The surface we are looking at belongs to an enoyl-CoA hydratase-related protein from Actinomycetes. It is a largely hydrophobic sheet with an exposed strand edge and charged loops around the rim. Our 63-residue minibinder lays two helices across the sheet and runs its tail along that edge.

Here is the target: MPTLDRQDAVFLLELGDGENRFHPDWIASVDAALEQVEQAEGPRALVTTASGKFFSNGLDLDWLSGHSDQHESYILGVHRLLARVLALPVITVAALQGHTFAAGAMLSLAHDFRVMRADRGFWCLPEADIGLPFTRGMSRWCRPG

And here is the starting binder: SESRWDRLRQKLIEFLRRIARAESPEEEEEIIAEMEEYVRNFKSDADDDDDEEDFHVDFVRRR

Structure prediction before any mutation:
Amino acid sequence: MPTLDRQDAVFLLELGDGENRFHPDWIASVDAALEQVEQAEGPRALVTTASGKFFSNGLDLDWLSGHSDQHESYILGVHRLLARVLALPVITVAALQGHTFAAGAMLSLAHDFRVMRADRGFWCLPEADIGLPFTRGMSRWCRPG
Amino acid sequence: SESRWDRLRQKLIEFLRRIARAESPEEEEEIIAEMEEYVRNFKSDADDDDDEEDFHVDFVRRR
């Protein structure tokens, strides 16, 4: 589960040490961390990273498959989280230590800056996860690390 | 390579501390430019010891 730490003026958001999928509880925890950063006073900045193999493996499709009646509210919640990062009134860096997929890739793009390890991980943004009206197969981009 | 990643992460924290405390937009932009240059040169310096240290950097300014 996500944790937030602070070193002087710099907040450190750790997304977790597993697949870091966008489970509703995970989303709520990240949102609470972003709220703390936003409400803090004085000079501040944010670094977002994770531990282990994944930065984030994207949407929690297993959870969603069991809660299909909540599909629209779930997707709205994901978009609101991404928008909150984008609009945060501090400088943000995503430190991509591992695999970054789909909604996880969109999360990284919402930061002002990204640094990715080329020696570990893939960065991938399939068309289905970004909801863009592309032709089949032309809208996907993935990078091996 | 883990130590190289850890050094880079720590350096980014140091740059962000300076950026957060910048007293003008001009100073902020200057420190951001320093950070970008540091990251760019960090990739170059990794070539000699280990081919696995190829870091990708993407700087997109949204504010």

Every structure and every effect on binding is computed from a prediction of the interface, not measured. Each round changes the best binder so far, which we call the parent.

## Round 1

Consider H56E, V60E and R63N. Relative to the parent, predicted affinity is raised, and we keep all three. The tail slides along the target's edge, so binder position 60 pairs its backbone with target R114 instead of D112, and the new glutamate forms a salt bridge with R114. That pairing may help, though no change is tested alone.

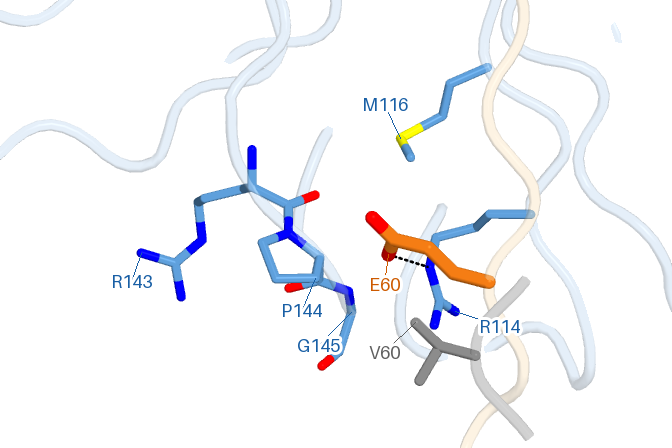
V60E near target R114 and R143, with the old binder laid onto the new pose, the old side chain gray, the new one orange and target residues blue. Throughout, dashed lines are the polar contacts of just the one model drawn; some don't hold up in repeat predictions, and the text doesn't count them.

## Round 2

The E2L, L8Y, V39Q, R62M form is predicted to grip far less tightly. No reliable pose emerges. In the parent, E2 forms salt bridges with target R117 and R120, and R62 with target D112, which neither leucine nor methionine can do.

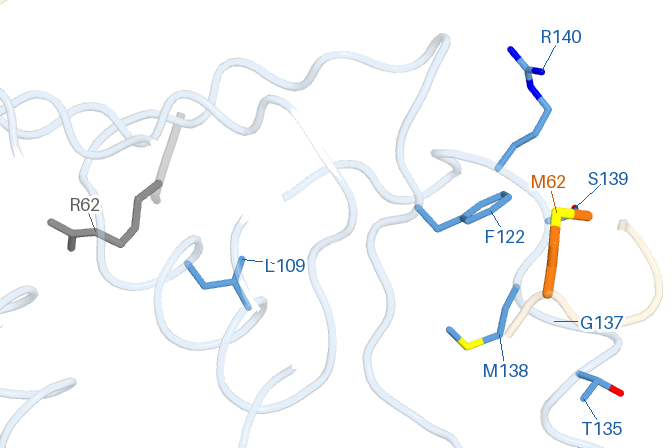
R62M laid onto the parent's pose, with target L109, F122 and M138.

## Round 3

Next come D54S, E56Q, E60S and R62I. This binder is expected to bind more weakly than the parent. Its backbone pairing survives, but the tail's salt bridges to target R140, R114 and D112 vanish, suggesting that side-chain charge matters along this edge.

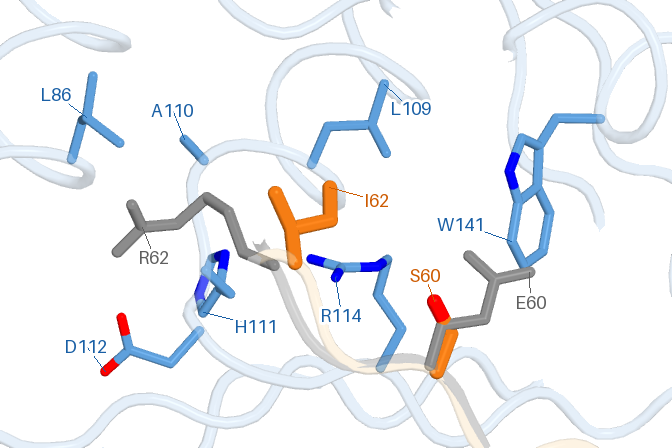
R62I and E60S with target L109, D112 and R114.

## Round 4

Computed affinity after W5Y, L16M, E56Q and F59Y stands far below the parent's. Binder W5 spreads across target A95, L96, Q97, V115 and R117. The smaller tyrosine hydrogen-bonds to target T49 but rests only on Q97. That lost coverage may be costly, as may binder E60's broken salt bridge.

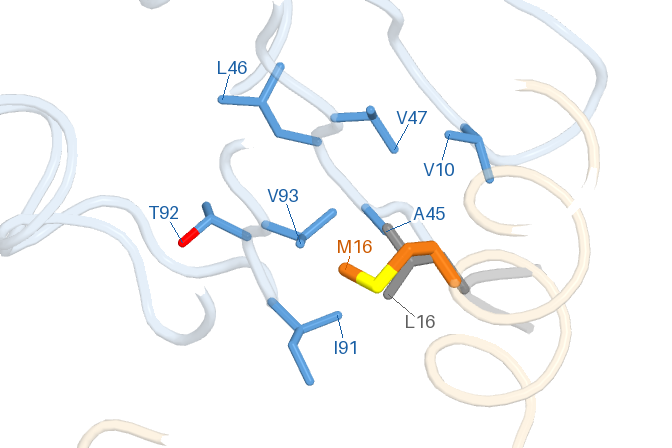
L16M among target A45, V47, I91 and V93.

## Round 5

According to the model, L8I, L16A, E52D and D58V together increase binding, giving us a new parent. Binder A16 touches less than leucine did, retaining target V10, while binder I13 gains target L12 and V47. Perhaps the smaller side chain lets the helix settle. Binder V58 preserves the backbone bond to target M116.

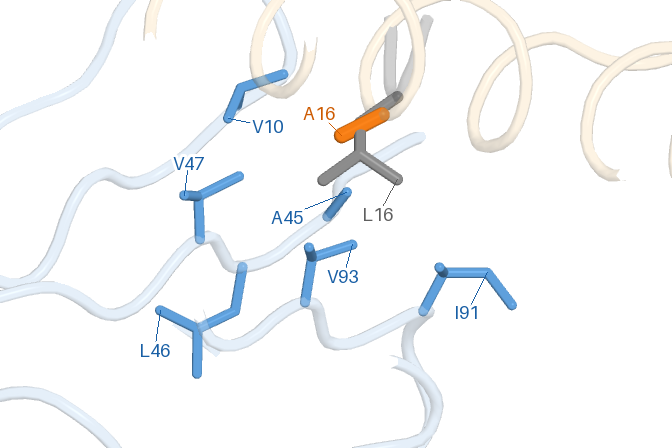
L16A beside target V10, A45 and V47.

## Round 6

Consider I19K, I32T, D54H and R61V. Predicted affinity is lowered. Binder T32 only grazes target F113, and binder K19 brings a charge against target I91 and F113. Polar groups probably suit this greasy patch poorly.

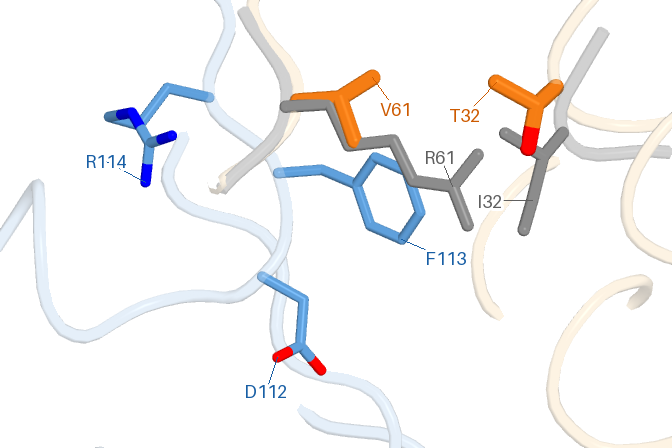
R61V and I32T around target F113.

## Round 7

The R9G, L12H, E60D form has a far looser predicted grip, and cannot be placed with confidence. Glycine cannot keep the salt bridge to target E14, histidine is a more polar partner for target V115, and aspartate has less reach toward target R114 and R143. Any of these could contribute.

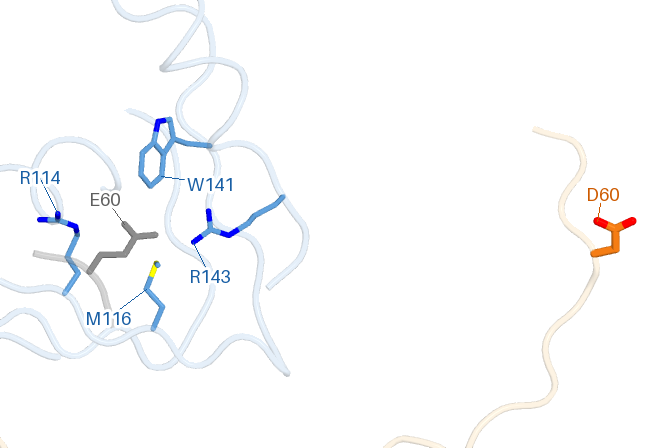
E60D laid onto the parent's pose, near target R114 and R143.

## Round 8

Now take E2F, E56N and F59W. This binder is modelled to bind about as strongly as the parent, which stays. Position 2 loses its salt bridges, while binder W59 covers target V115 as well as F113, possibly compensating. Binder N56 retains the backbone bond to target A118.

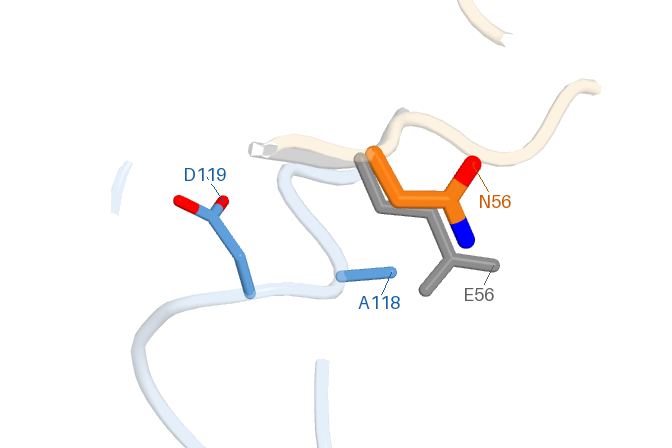
E56N beside target A118 and D119.

## Round 9

Expected affinity after L12M, F55E and E56P falls below the parent's. Binder F55 lies against target R117 and D119. Glutamate gives up most of that contact and brings an acid near an acid, a plausible cost. Binder M12 still meets target V115.

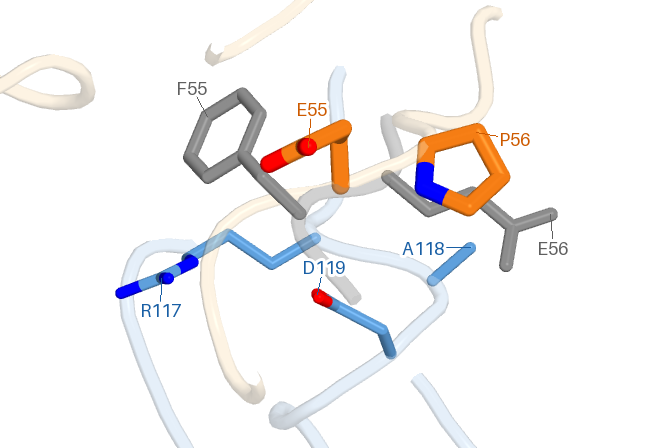
E56P and F55E along target R117, A118 and D119.

## Round 10

In the model, R17E, D54E and V58I leave binding roughly unaffected, so we keep the parent. Binder I58 adds packing against target M116 and A118, but binder E17 puts a like charge beside target D8, which loses its salt bridge to binder R21. These effects may cancel.

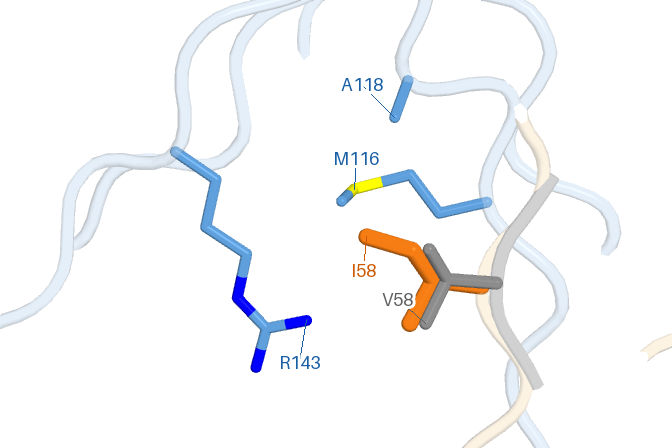
V58I with target M116, A118 and R143.

## Round 11

Consider R17M, F55Q, V58L and R61W. Predicted affinity is sharply lowered. Binder L58 touches target M116 but lacks valine's backbone bond to it, and binder positions 55 and 61 leave target R117 and F113, respectively. The tail seems to have slipped from its seat.

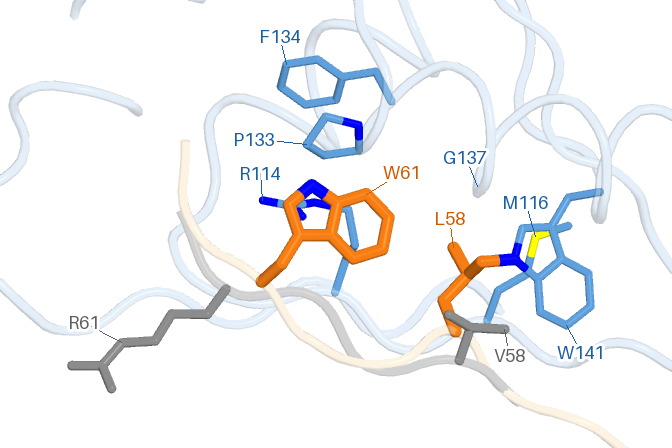
V58L and R61W near target R114 and M116, with the old binder laid onto the new pose.

## Round 12

The Q10S, F55R, E60W form is computed to hold less tightly. Binder W60 reaches target W123 and F134 but forfeits the salt bridges to R114 and R143, while binder R55 loses the ring's packing. Apparently the new aromatic contacts cannot cover the losses.

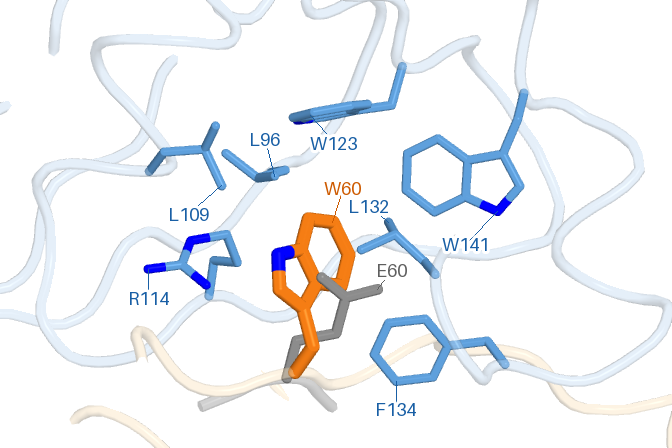
E60W among target R114, W123 and F134.

## Round 13

We turn to E2Y, D54E, E56Y and R61Y. This binder is predicted to bind more weakly. Position 2 loses its salt bridges, while the other changed positions keep their contacts. Round 8 absorbs that same loss, so the contacts do not fully explain this result.

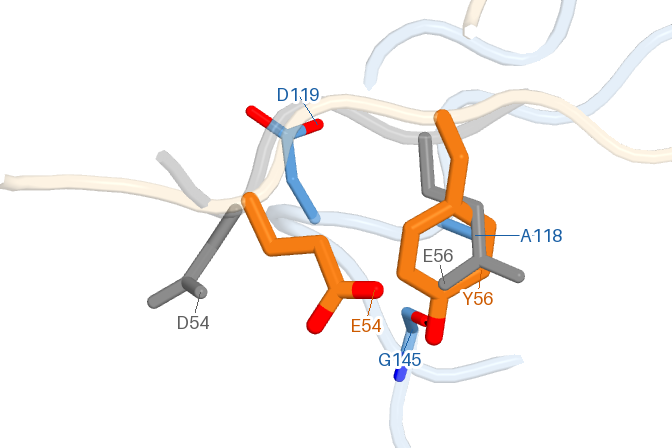
E56Y and D54E near target A118 and D119.

## Round 14

Modelled affinity after R9F, R17M, I19P and F55I stands far below the parent's. Binder F9 and M17 find new packing, but the salt bridges to target E14 and D8 disappear. Binder P19 hardly reaches target I91, and proline, lacking a backbone amide hydrogen, may also distort the helix.

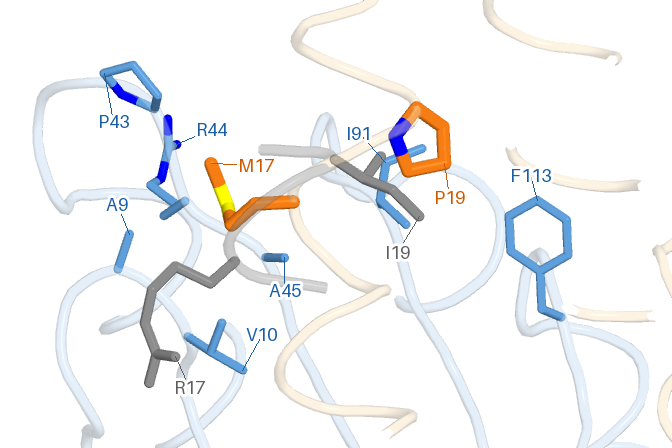
R17M and I19P with target A9, P43, R44 and I91.

## Round 15

By the model's account, A16G, I32V and F59I leave binding about where it is, and the parent stays. Binder V32 still meets target F113, while position 59 moves from F113 to target V115. Glycine at 16 makes little contact, suggesting that this position need not supply much packing.

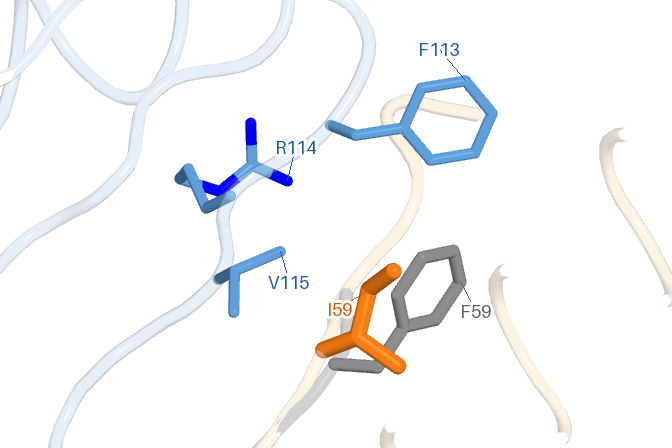
F59I beside target F113, R114 and V115.

## Round 16

Consider E2K, R21H and I32T. Predicted affinity is neither clearly raised nor lowered, so none is kept. Binder positions 2 and 21 lose their salt bridges, which therefore look dispensable here, and H21 leans on target P43. Binder T32 holds on to target F113 this time, so threonine alone may not explain round 6.

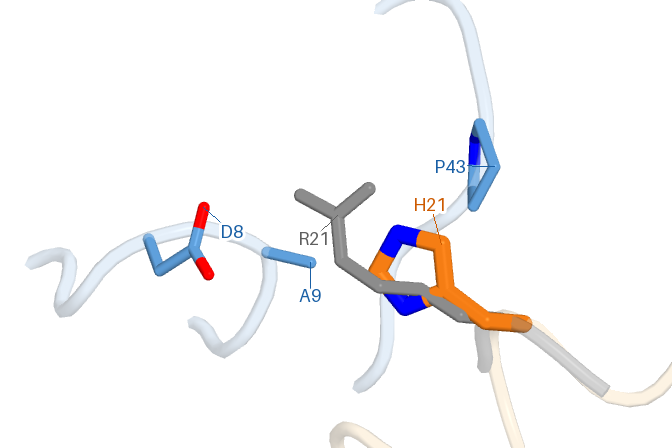
R21H near target D8, A9 and P43.

## Round 17

The F59Y, E60S, R61Y, R62E form is expected to grip less tightly. Binder S60 hydrogen-bonds to target R114 but cannot form glutamate's salt bridges. Reversing the charge at 62 accompanies the loss of contacts with target L86, H111 and D112. Again, charge matching appears to matter along the tail.

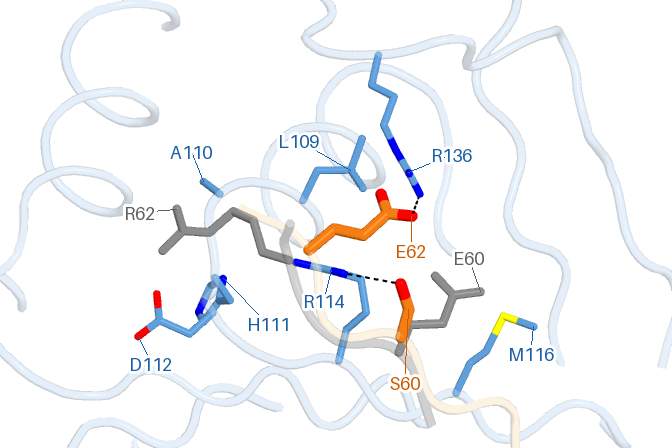
R62E and E60S with target H111, D112 and R114.

## Round 18

Take A16F, A20M, E56F and R61V. This binder is predicted to bind far more weakly, with no dependable pose to inspect. The parent's alanines sit against target V10, P43 and R44, so bulkier side chains may push the helix away.

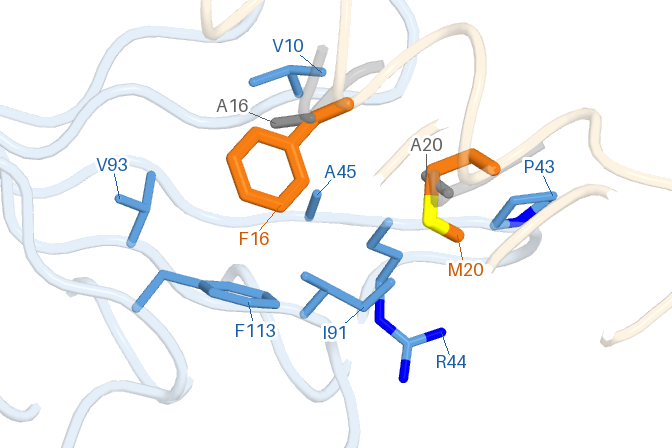
A16F and A20M laid onto the parent's pose, near target V10, P43 and R44.

## What this target wants

The best design comes from round 5, and its predicted binding is far better than the starting binder's. It carries L8I, L16A, E52D, H56E, D58V, V60E and R63N.

Here is its sequence: SESRWDRIRQKLIEFARRIARAESPEEEEEIIAEMEEYVRNFKSDADDDDDDEDFEVVFERRN

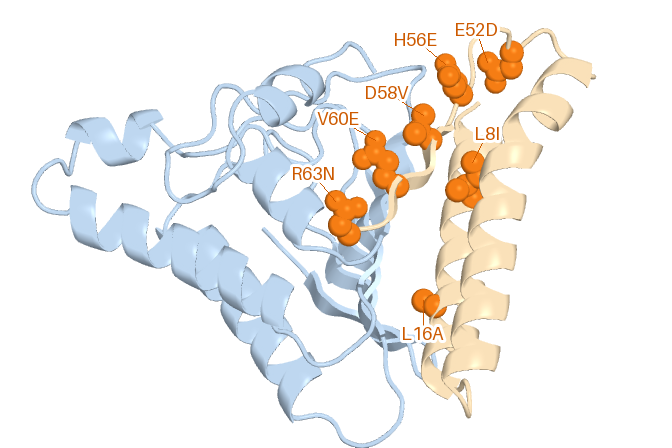
The whole final complex, with the target pale blue, the binder pale orange and side chains that differ from the start as orange spheres.

Because the changes come in groups, our advice on any single position is an inference. Along the target's exposed edge, the predictions favor a binder strand that pairs through its backbone at 56, 58, 60 and 62. They favor glutamate at 60 for target R114 and R143, arginine at 62 for target D112, and phenylalanine at 55 against target R117 and D119.

Across the sheet, they favor a broad tryptophan at binder position 5, hydrophobic side chains at 12, 13 and 19, and small residues at 16 and 20. Binder positions 32 and 59, near target F113, tolerate some variety, as do the charged rim positions 2, 17 and 21. The predictions argue against proline within the first helix, bulk where that helix lies closest to the target, and removing or reversing the charges at 60 and 62.